# Nanobody design against bacterial ApaG

Target, bacterial protein ApaG: MPSPQGPASSGPCPKGADVSHPITGRSEATTDDVVVRVEARYVPEQSTPSHRQFLFSYSVTIENRGRTPVKLLTRHWVIKDATGDTQRVEGVGVVGETPTIAPGKSHTYSSFCPLRTEFGTMEGSYGMIRVTSGDTETFRAQIAPFSLRVPTAVN

Starting nanobody, numbered sequentially along the chain: QVQLQESGGGLVQPGGSLRLSCAASGRISGILAMSWFRQAPGKEREFVAVAMWSNGDTFYADSVQGRFTVSRDDAKNTVYLQMNSLKPEDTAVYYCAIDSEEEAGFEEVYWGQGTQVTVSS

All structures here were computed rather than measured, so every effect on binding is a prediction.

## CDR1 and CDR3 near target Arg75 and Val92

The first variant combined Ser35Asn in the binder's CDR1 with Asp99Leu in CDR3. Ser35 had grazed target Val92, while Asp99 had formed a salt bridge with target Arg75 and a hydrogen bond to the Val92 backbone. The pair brought a large predicted loss, and the starting design remained the current lead. No reliable binding pose emerged. Leucine can make neither of the aspartate's polar interactions, which was a plausible cause, although the asparagine may have contributed.

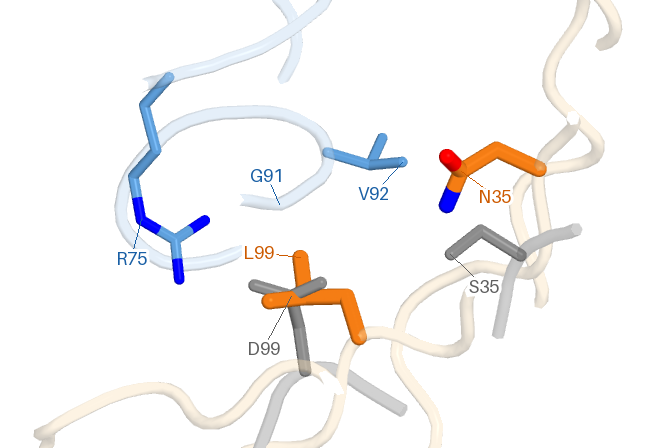
Ser35Asn and Asp99Leu near target Arg75, Gly91 and Val92, with old side chains in gray, new ones in orange and target residues in blue. Dashes in these pictures mark polar contacts in a single prediction; only those that persist from model to model count as bonds in the text.

Glu107Ser and Val109Gln both altered CDR3. Glu107 had packed against target Arg75 and Val95, formed a salt bridge with Arg75, and hydrogen-bonded to Ser111 and the Val95 backbone. Val109 had only skimmed target Arg75 and the strand from Val89 to Gly91. The predicted loss was again large, and this variant could not be placed confidently on the target either. Serine is short and uncharged, so it probably could not replace the glutamate, but the two edits were not separated.

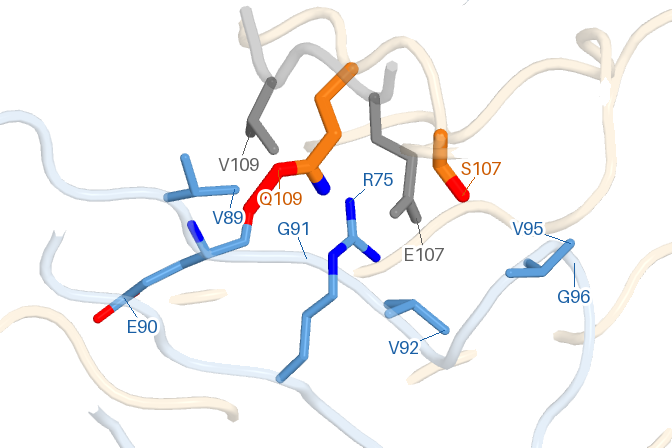
Glu107Ser and Val109Gln with target Arg75, Val89 to Val92, Val95 and Gly96.

Glu107Leu changed that same glutamate alone, putting a hydrocarbon side chain where the partner of target Arg75, Val95 and Ser111 had been. This was enough for a large predicted loss. The pose moved, and Leu107 only brushed target Pro4, Gln5 and Val95. In the binder's CDR2, Met52 came off target Gly96 and Phe59 came off Thr98. The glutamate's charge and hydrogen bonds appeared to help position the whole nanobody.

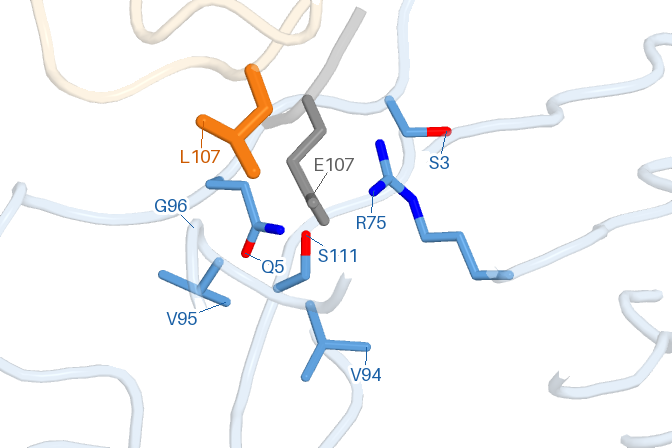
Glu107Leu with target Gln5, Arg75, Val94 to Gly96 and Ser111.

Ser35Tyr put an aromatic ring in place of the small serine that had lightly touched target Val92. A large predicted loss followed, with no dependable pose. There was probably too little room for tyrosine, which would also fit the earlier result with asparagine, another residue larger than serine.

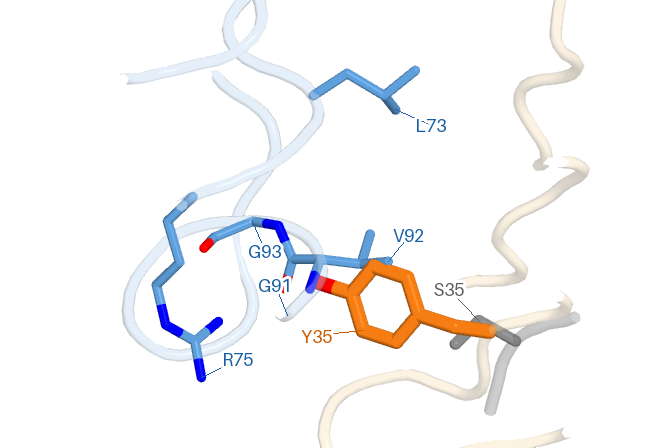
Ser35Tyr laid onto the earlier design's pose, with target Leu73, Arg75 and Gly91 to Gly93.

## CDR2 beside the target's Val95–Gly96 loop

Ser54Arg replaced a CDR2 serine that had made only glancing contact with target Gly96. It gave a predicted gain and became the current lead. Arg54 merely grazed target Val95 and showed no salt bridge, so its contacts did not explain the gain. In the model of this design, the target's N-terminal segment also lay against CDR3.

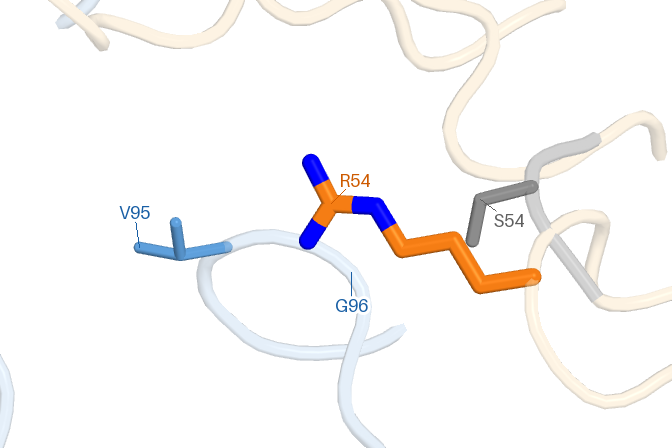
Ser54Arg beside target Val95 and Gly96.

## CDR3 and CDR2 from target Arg75 to Phe112

Glu107Tyr was made on this new background. Here Glu107 had kept its salt bridge with target Arg75, its packing against Val95 and its bond to the Val95 backbone, and had added packing and a backbone hydrogen bond with Ala8. The edit registered as a predicted loss. In a shifted pose, Tyr107 lay against target Ala8, Ser9, Ser10 and Val95 and bonded to the Ser10 backbone, while binder Glu108 packed against and bonded to target Ser3. These contacts with a probably flexible tail seemed a poor exchange for the salt bridge.

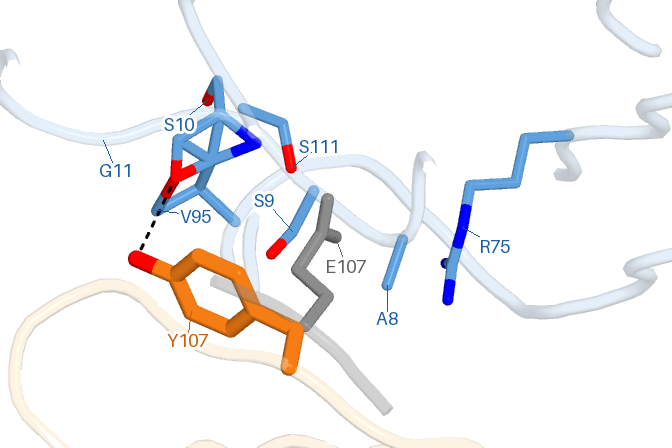
Glu107Tyr with target Ala8 to Gly11, Arg75, Val95 and Ser111.

Asp99Ser was paired with Phe106Asp. Asp99 had engaged target Arg75 and the Val92 backbone, and Phe106 had rested on target Ser9 and Phe112. Together they caused a large predicted loss. The nanobody shifted, leaving Ser99 in faint contact with target Val92 and Asp106 in faint contact with Phe112. Giving up the salt bridge and placing a charge beside a hydrophobic surface could each have been costly.

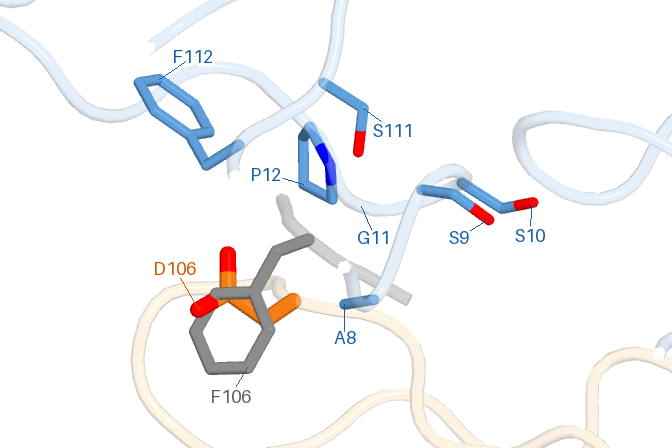
Phe106Asp with target Ala8 to Pro12, Ser111 and Phe112.

The next variant carried Met52Thr and Phe106Tyr. Met52 had stretched along target Gly96, Glu97 and Thr98, and Phe106 had covered target Ser9 and Phe112. The outcome was a predicted loss. Thr52 retained only a trace of contact with target Gly96, whereas Tyr106 packed against Phe112 and Pro114. As the pose changed, binder Ser35, Phe59 and Val109 gained packing with target Val92, Ile129 and Glu90, respectively, and binder Phe37 left Glu90. Threonine's shorter reach was the likelier cause, though neither edit was tested alone.

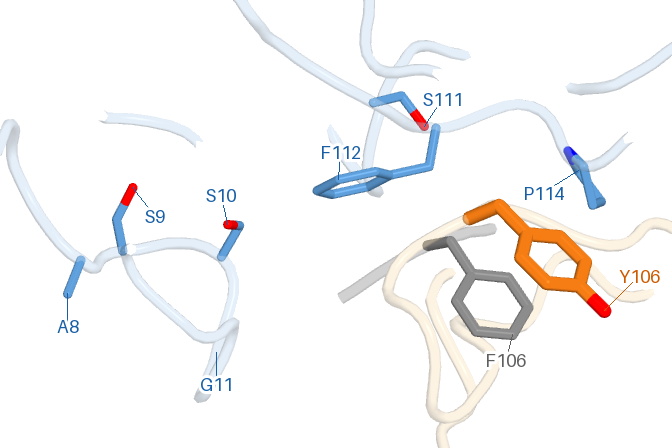
Phe106Tyr with target Ala8 to Gly11, Ser111, Phe112 and Pro114.

Glu107Phe and Glu108Thr replaced adjacent acidic residues. Glu107 had contacted target Ala8, Arg75 and Val95, while Glu108 had just reached target Gln5 and Ala8. Prediction showed a large loss. Phe107 packed against target Ser9 and Val95 with no salt bridge, and Thr108 brushed Pro2 and Gln5. Binder Phe106 picked up target Pro2, but Met52 lost target Gly96 and Glu97. As with Glu107Leu, removing the glutamate coincided with looser CDR2 contacts, suggesting that the two regions supported each other.

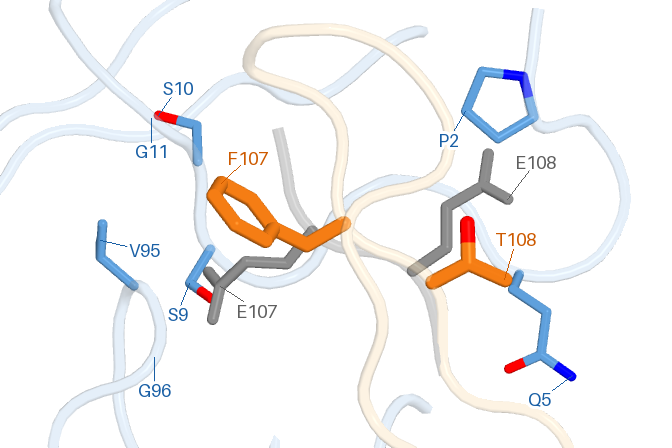
Glu107Phe and Glu108Thr with target Pro2, Gln5, Ser9 to Gly11, Val95 and Gly96.

## CDR1 at target Val95 and Gly96, with CDR3 edits

Leu32His was combined with Asp99Leu. Leu32 in CDR1 had sat against target Val95 and Gly96, and Asp99 had held target Arg75 and the Val92 backbone. This variant suffered a large predicted loss and yielded no trustworthy pose. Every variant lacking Asp99 had fared this badly, which pointed to its polar interactions, although each had carried a second edit.

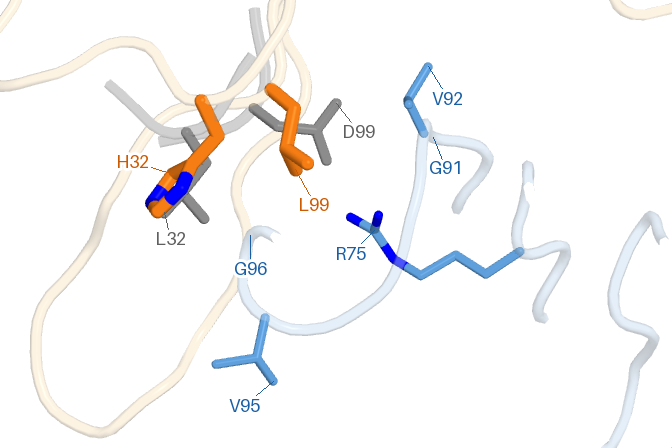
Leu32His and Asp99Leu with target Arg75, Gly91, Val92, Val95 and Gly96.

Leu32Ile and Gly105Ala were chemically modest edits. Leu32 had covered target Val95 and Gly96, while Gly105 in CDR3 had no consistent contact with the target. The predicted loss was large, and the pose was unresolved. Isoleucine branches closer to the backbone than leucine, and alanine restricts backbone shapes that glycine allows. Either might have disturbed a binding loop.

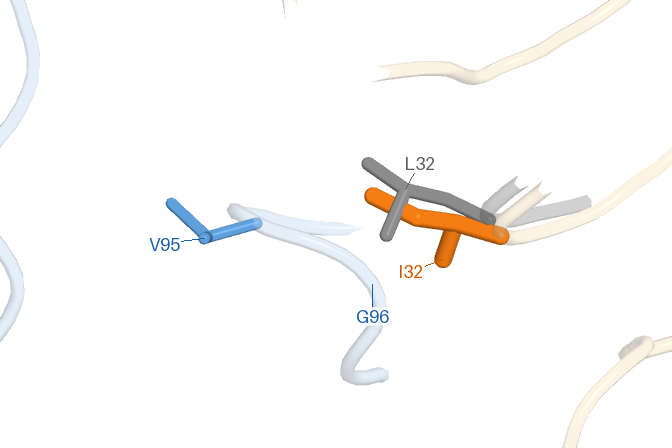
Leu32Ile laid onto the earlier design's pose, with target Val95 and Gly96.

Leu32Tyr and Val109Ile enlarged two side chains. Leu32 had packed against target Val95 and Gly96, and Val109 had lightly touched target Gln5, Arg75 and Val89 to Gly91. The result was a large predicted loss. Tyr32 met the same residues as the leucine, and Ile109 kept all the light contacts except Gln5. These nearly unchanged contacts did not account for the loss.

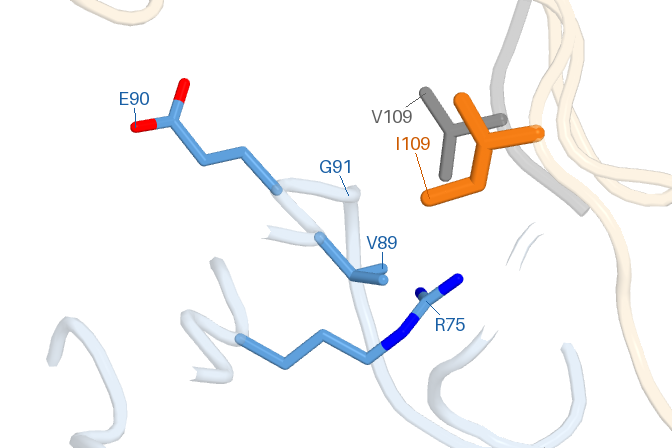
Val109Ile with target Arg75, Val89, Glu90 and Gly91.

## CDR3 and CDR2 between target Val95 and Leu55

Phe106Ile accompanied Glu107Leu. Phe106 had lain on target Ser9 and Phe112, and Glu107 had bound target Ala8, Arg75 and Val95. A predicted loss resulted. Ile106 packed against target Leu55 and Pro114, binder Val109 gained target Glu90, and Leu107 kept only packing with target Val95. The missing salt bridge was again the likely cost. The loss was milder than with Glu107Leu alone, but the lead had changed since then, so isoleucine could not be credited.

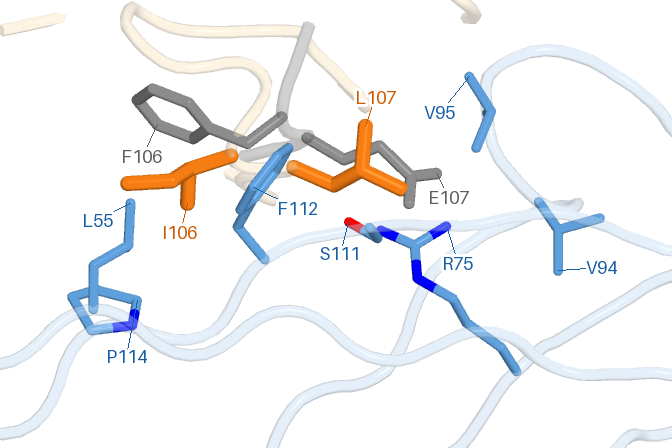
Phe106Ile and Glu107Leu with target Leu55, Arg75, Val95, Phe112 and Pro114.

Glu107Gln and Glu108Leu neutralized both glutamates. The first had formed the salt bridge with target Arg75 and bonds to the Ala8 and Val95 backbones, and the second had grazed target Gln5 and Ala8. This too came out as a predicted loss. Gln107 preserved the bond to the target's Val95 backbone but not the salt bridge, Leu108 made no lasting contact, and binder Phe106 gained target Leu55. Because glutamine closely matches glutamate in shape, the result suggested that charge mattered at 107, although the edit at 108 may have shared the cost.

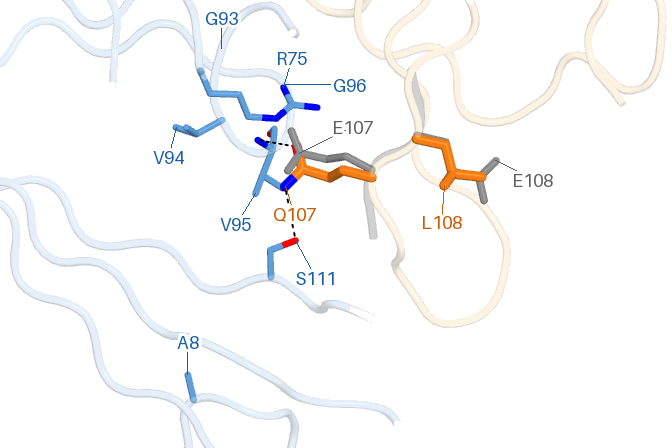
Glu107Gln and Glu108Leu with target Ala8, Arg75, Gly93 to Gly96 and Ser111.

Met52Glu was joined to Glu107Tyr. Met52 had lined target Gly96 to Thr98, and Glu107 had engaged target Ala8, Arg75 and Val95. The combination produced a large predicted loss. In a displaced pose, Glu52 formed a salt bridge with target Lys71 and bonded to Thr98, while Tyr107 lay against Ser10, Val95 and Gly96. Binder Ala33, Glu44 and Val50 found target Val92, Arg88 and Leu73, respectively. However, binder Phe37 and Phe47 both left target Val92, and binder Asp62 lost its bond to target Thr136. Since Glu107Tyr alone had cost less, Met52Glu appeared to add to the loss, perhaps by drawing the framework away from its hydrophobic contacts.

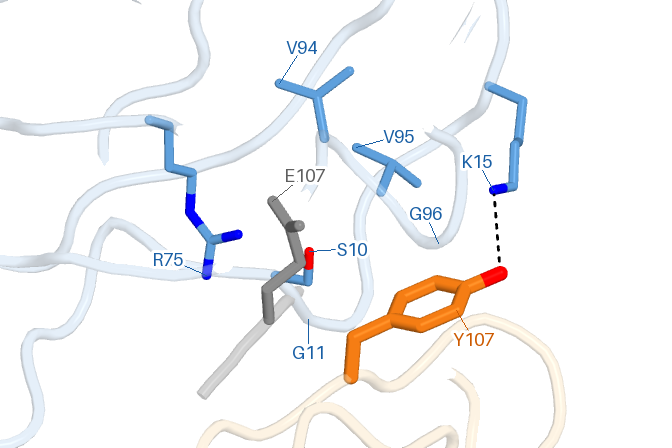
Glu107Tyr with target Ser10, Gly11, Lys15, Arg75 and Val94 to Gly96.

Ala104Tyr and Phe106Val enlarged one CDR3 side chain and shortened another. Ala104 had scarcely reached target Phe112, and Phe106 had packed against target Ser9 and Phe112. The pair delivered a predicted gain and became the current lead. With a shift in pose, Tyr104 packed against target Gln46 and Leu55, Val106 sat on Phe112 and Pro114, and binder Val109 gained target Glu90. Tyrosine probably extended the covered surface while valine kept a hydrophobic contact, but neither edit was isolated.

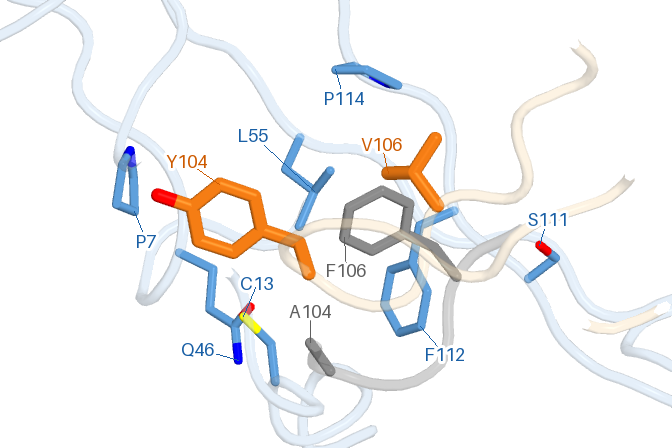
Ala104Tyr and Phe106Val with target Gln46, Leu55, Ser111, Phe112 and Pro114.

## What ApaG wants from a binder

The best design carried Ser54Arg, Ala104Tyr and Phe106Val. It showed a predicted gain over the start and had a confidently modeled interface.

Its sequence was: QVQLQESGGGLVQPGGSLRLSCAASGRISGILAMSWFRQAPGKEREFVAVAMWRNGDTFYADSVQGRFTVSRDDAKNTVYLQMNSLKPEDTAVYYCAIDSEEEYGVEEVYWGQGTQVTVSS

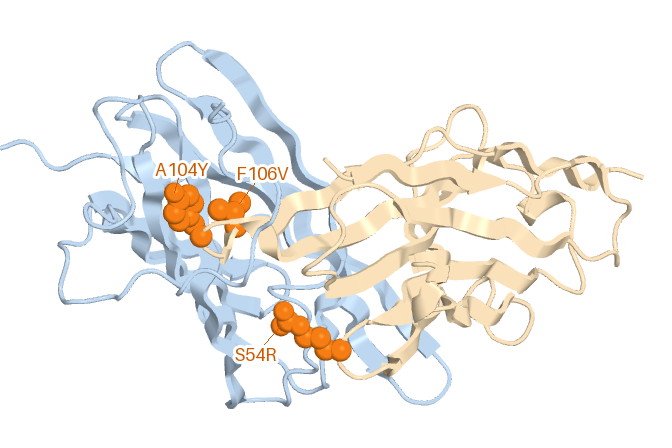
The final complex, with the target in pale blue, the binder in pale orange and side chains that differ from the start as orange spheres.

The predictions favored acidic side chains at binder positions 99 and 107. Both formed salt bridges with target Arg75, with Asp99 also bonding to the target's Val92 backbone and Glu107 to its Val95 backbone and Ser111. The evidence was firmest for Glu107, where single edits brought predicted losses.

Around this polar center, the models favored hydrophobic packing. Binder Phe37, Phe47 and Val50 covered target Val92, while Leu32 and the long Met52 followed the target loop from Val95 to Thr98. Binder Phe59 rested on target Lys71, Leu73 and Ile129. Target Glu90 took a salt bridge from binder Arg45 and packing from Phe37, Val109 and Trp111. Most framework contacts were retained from the start and never tested by editing.

Predicted gains came at the margins, from arginine at binder position 54 and from an aromatic residue at 104 paired with a small hydrophobic one at 106, facing target Gln46, Leu55, Phe112 and Pro114. The predictions argued against bulk at binder position 35 and against removing either acid that met target Arg75, even for new contacts with the target's N-terminal tail. They also disfavored replacing Leu32, shortening or charging Met52, and putting an acid at 106, although those edits were only seen in pairs.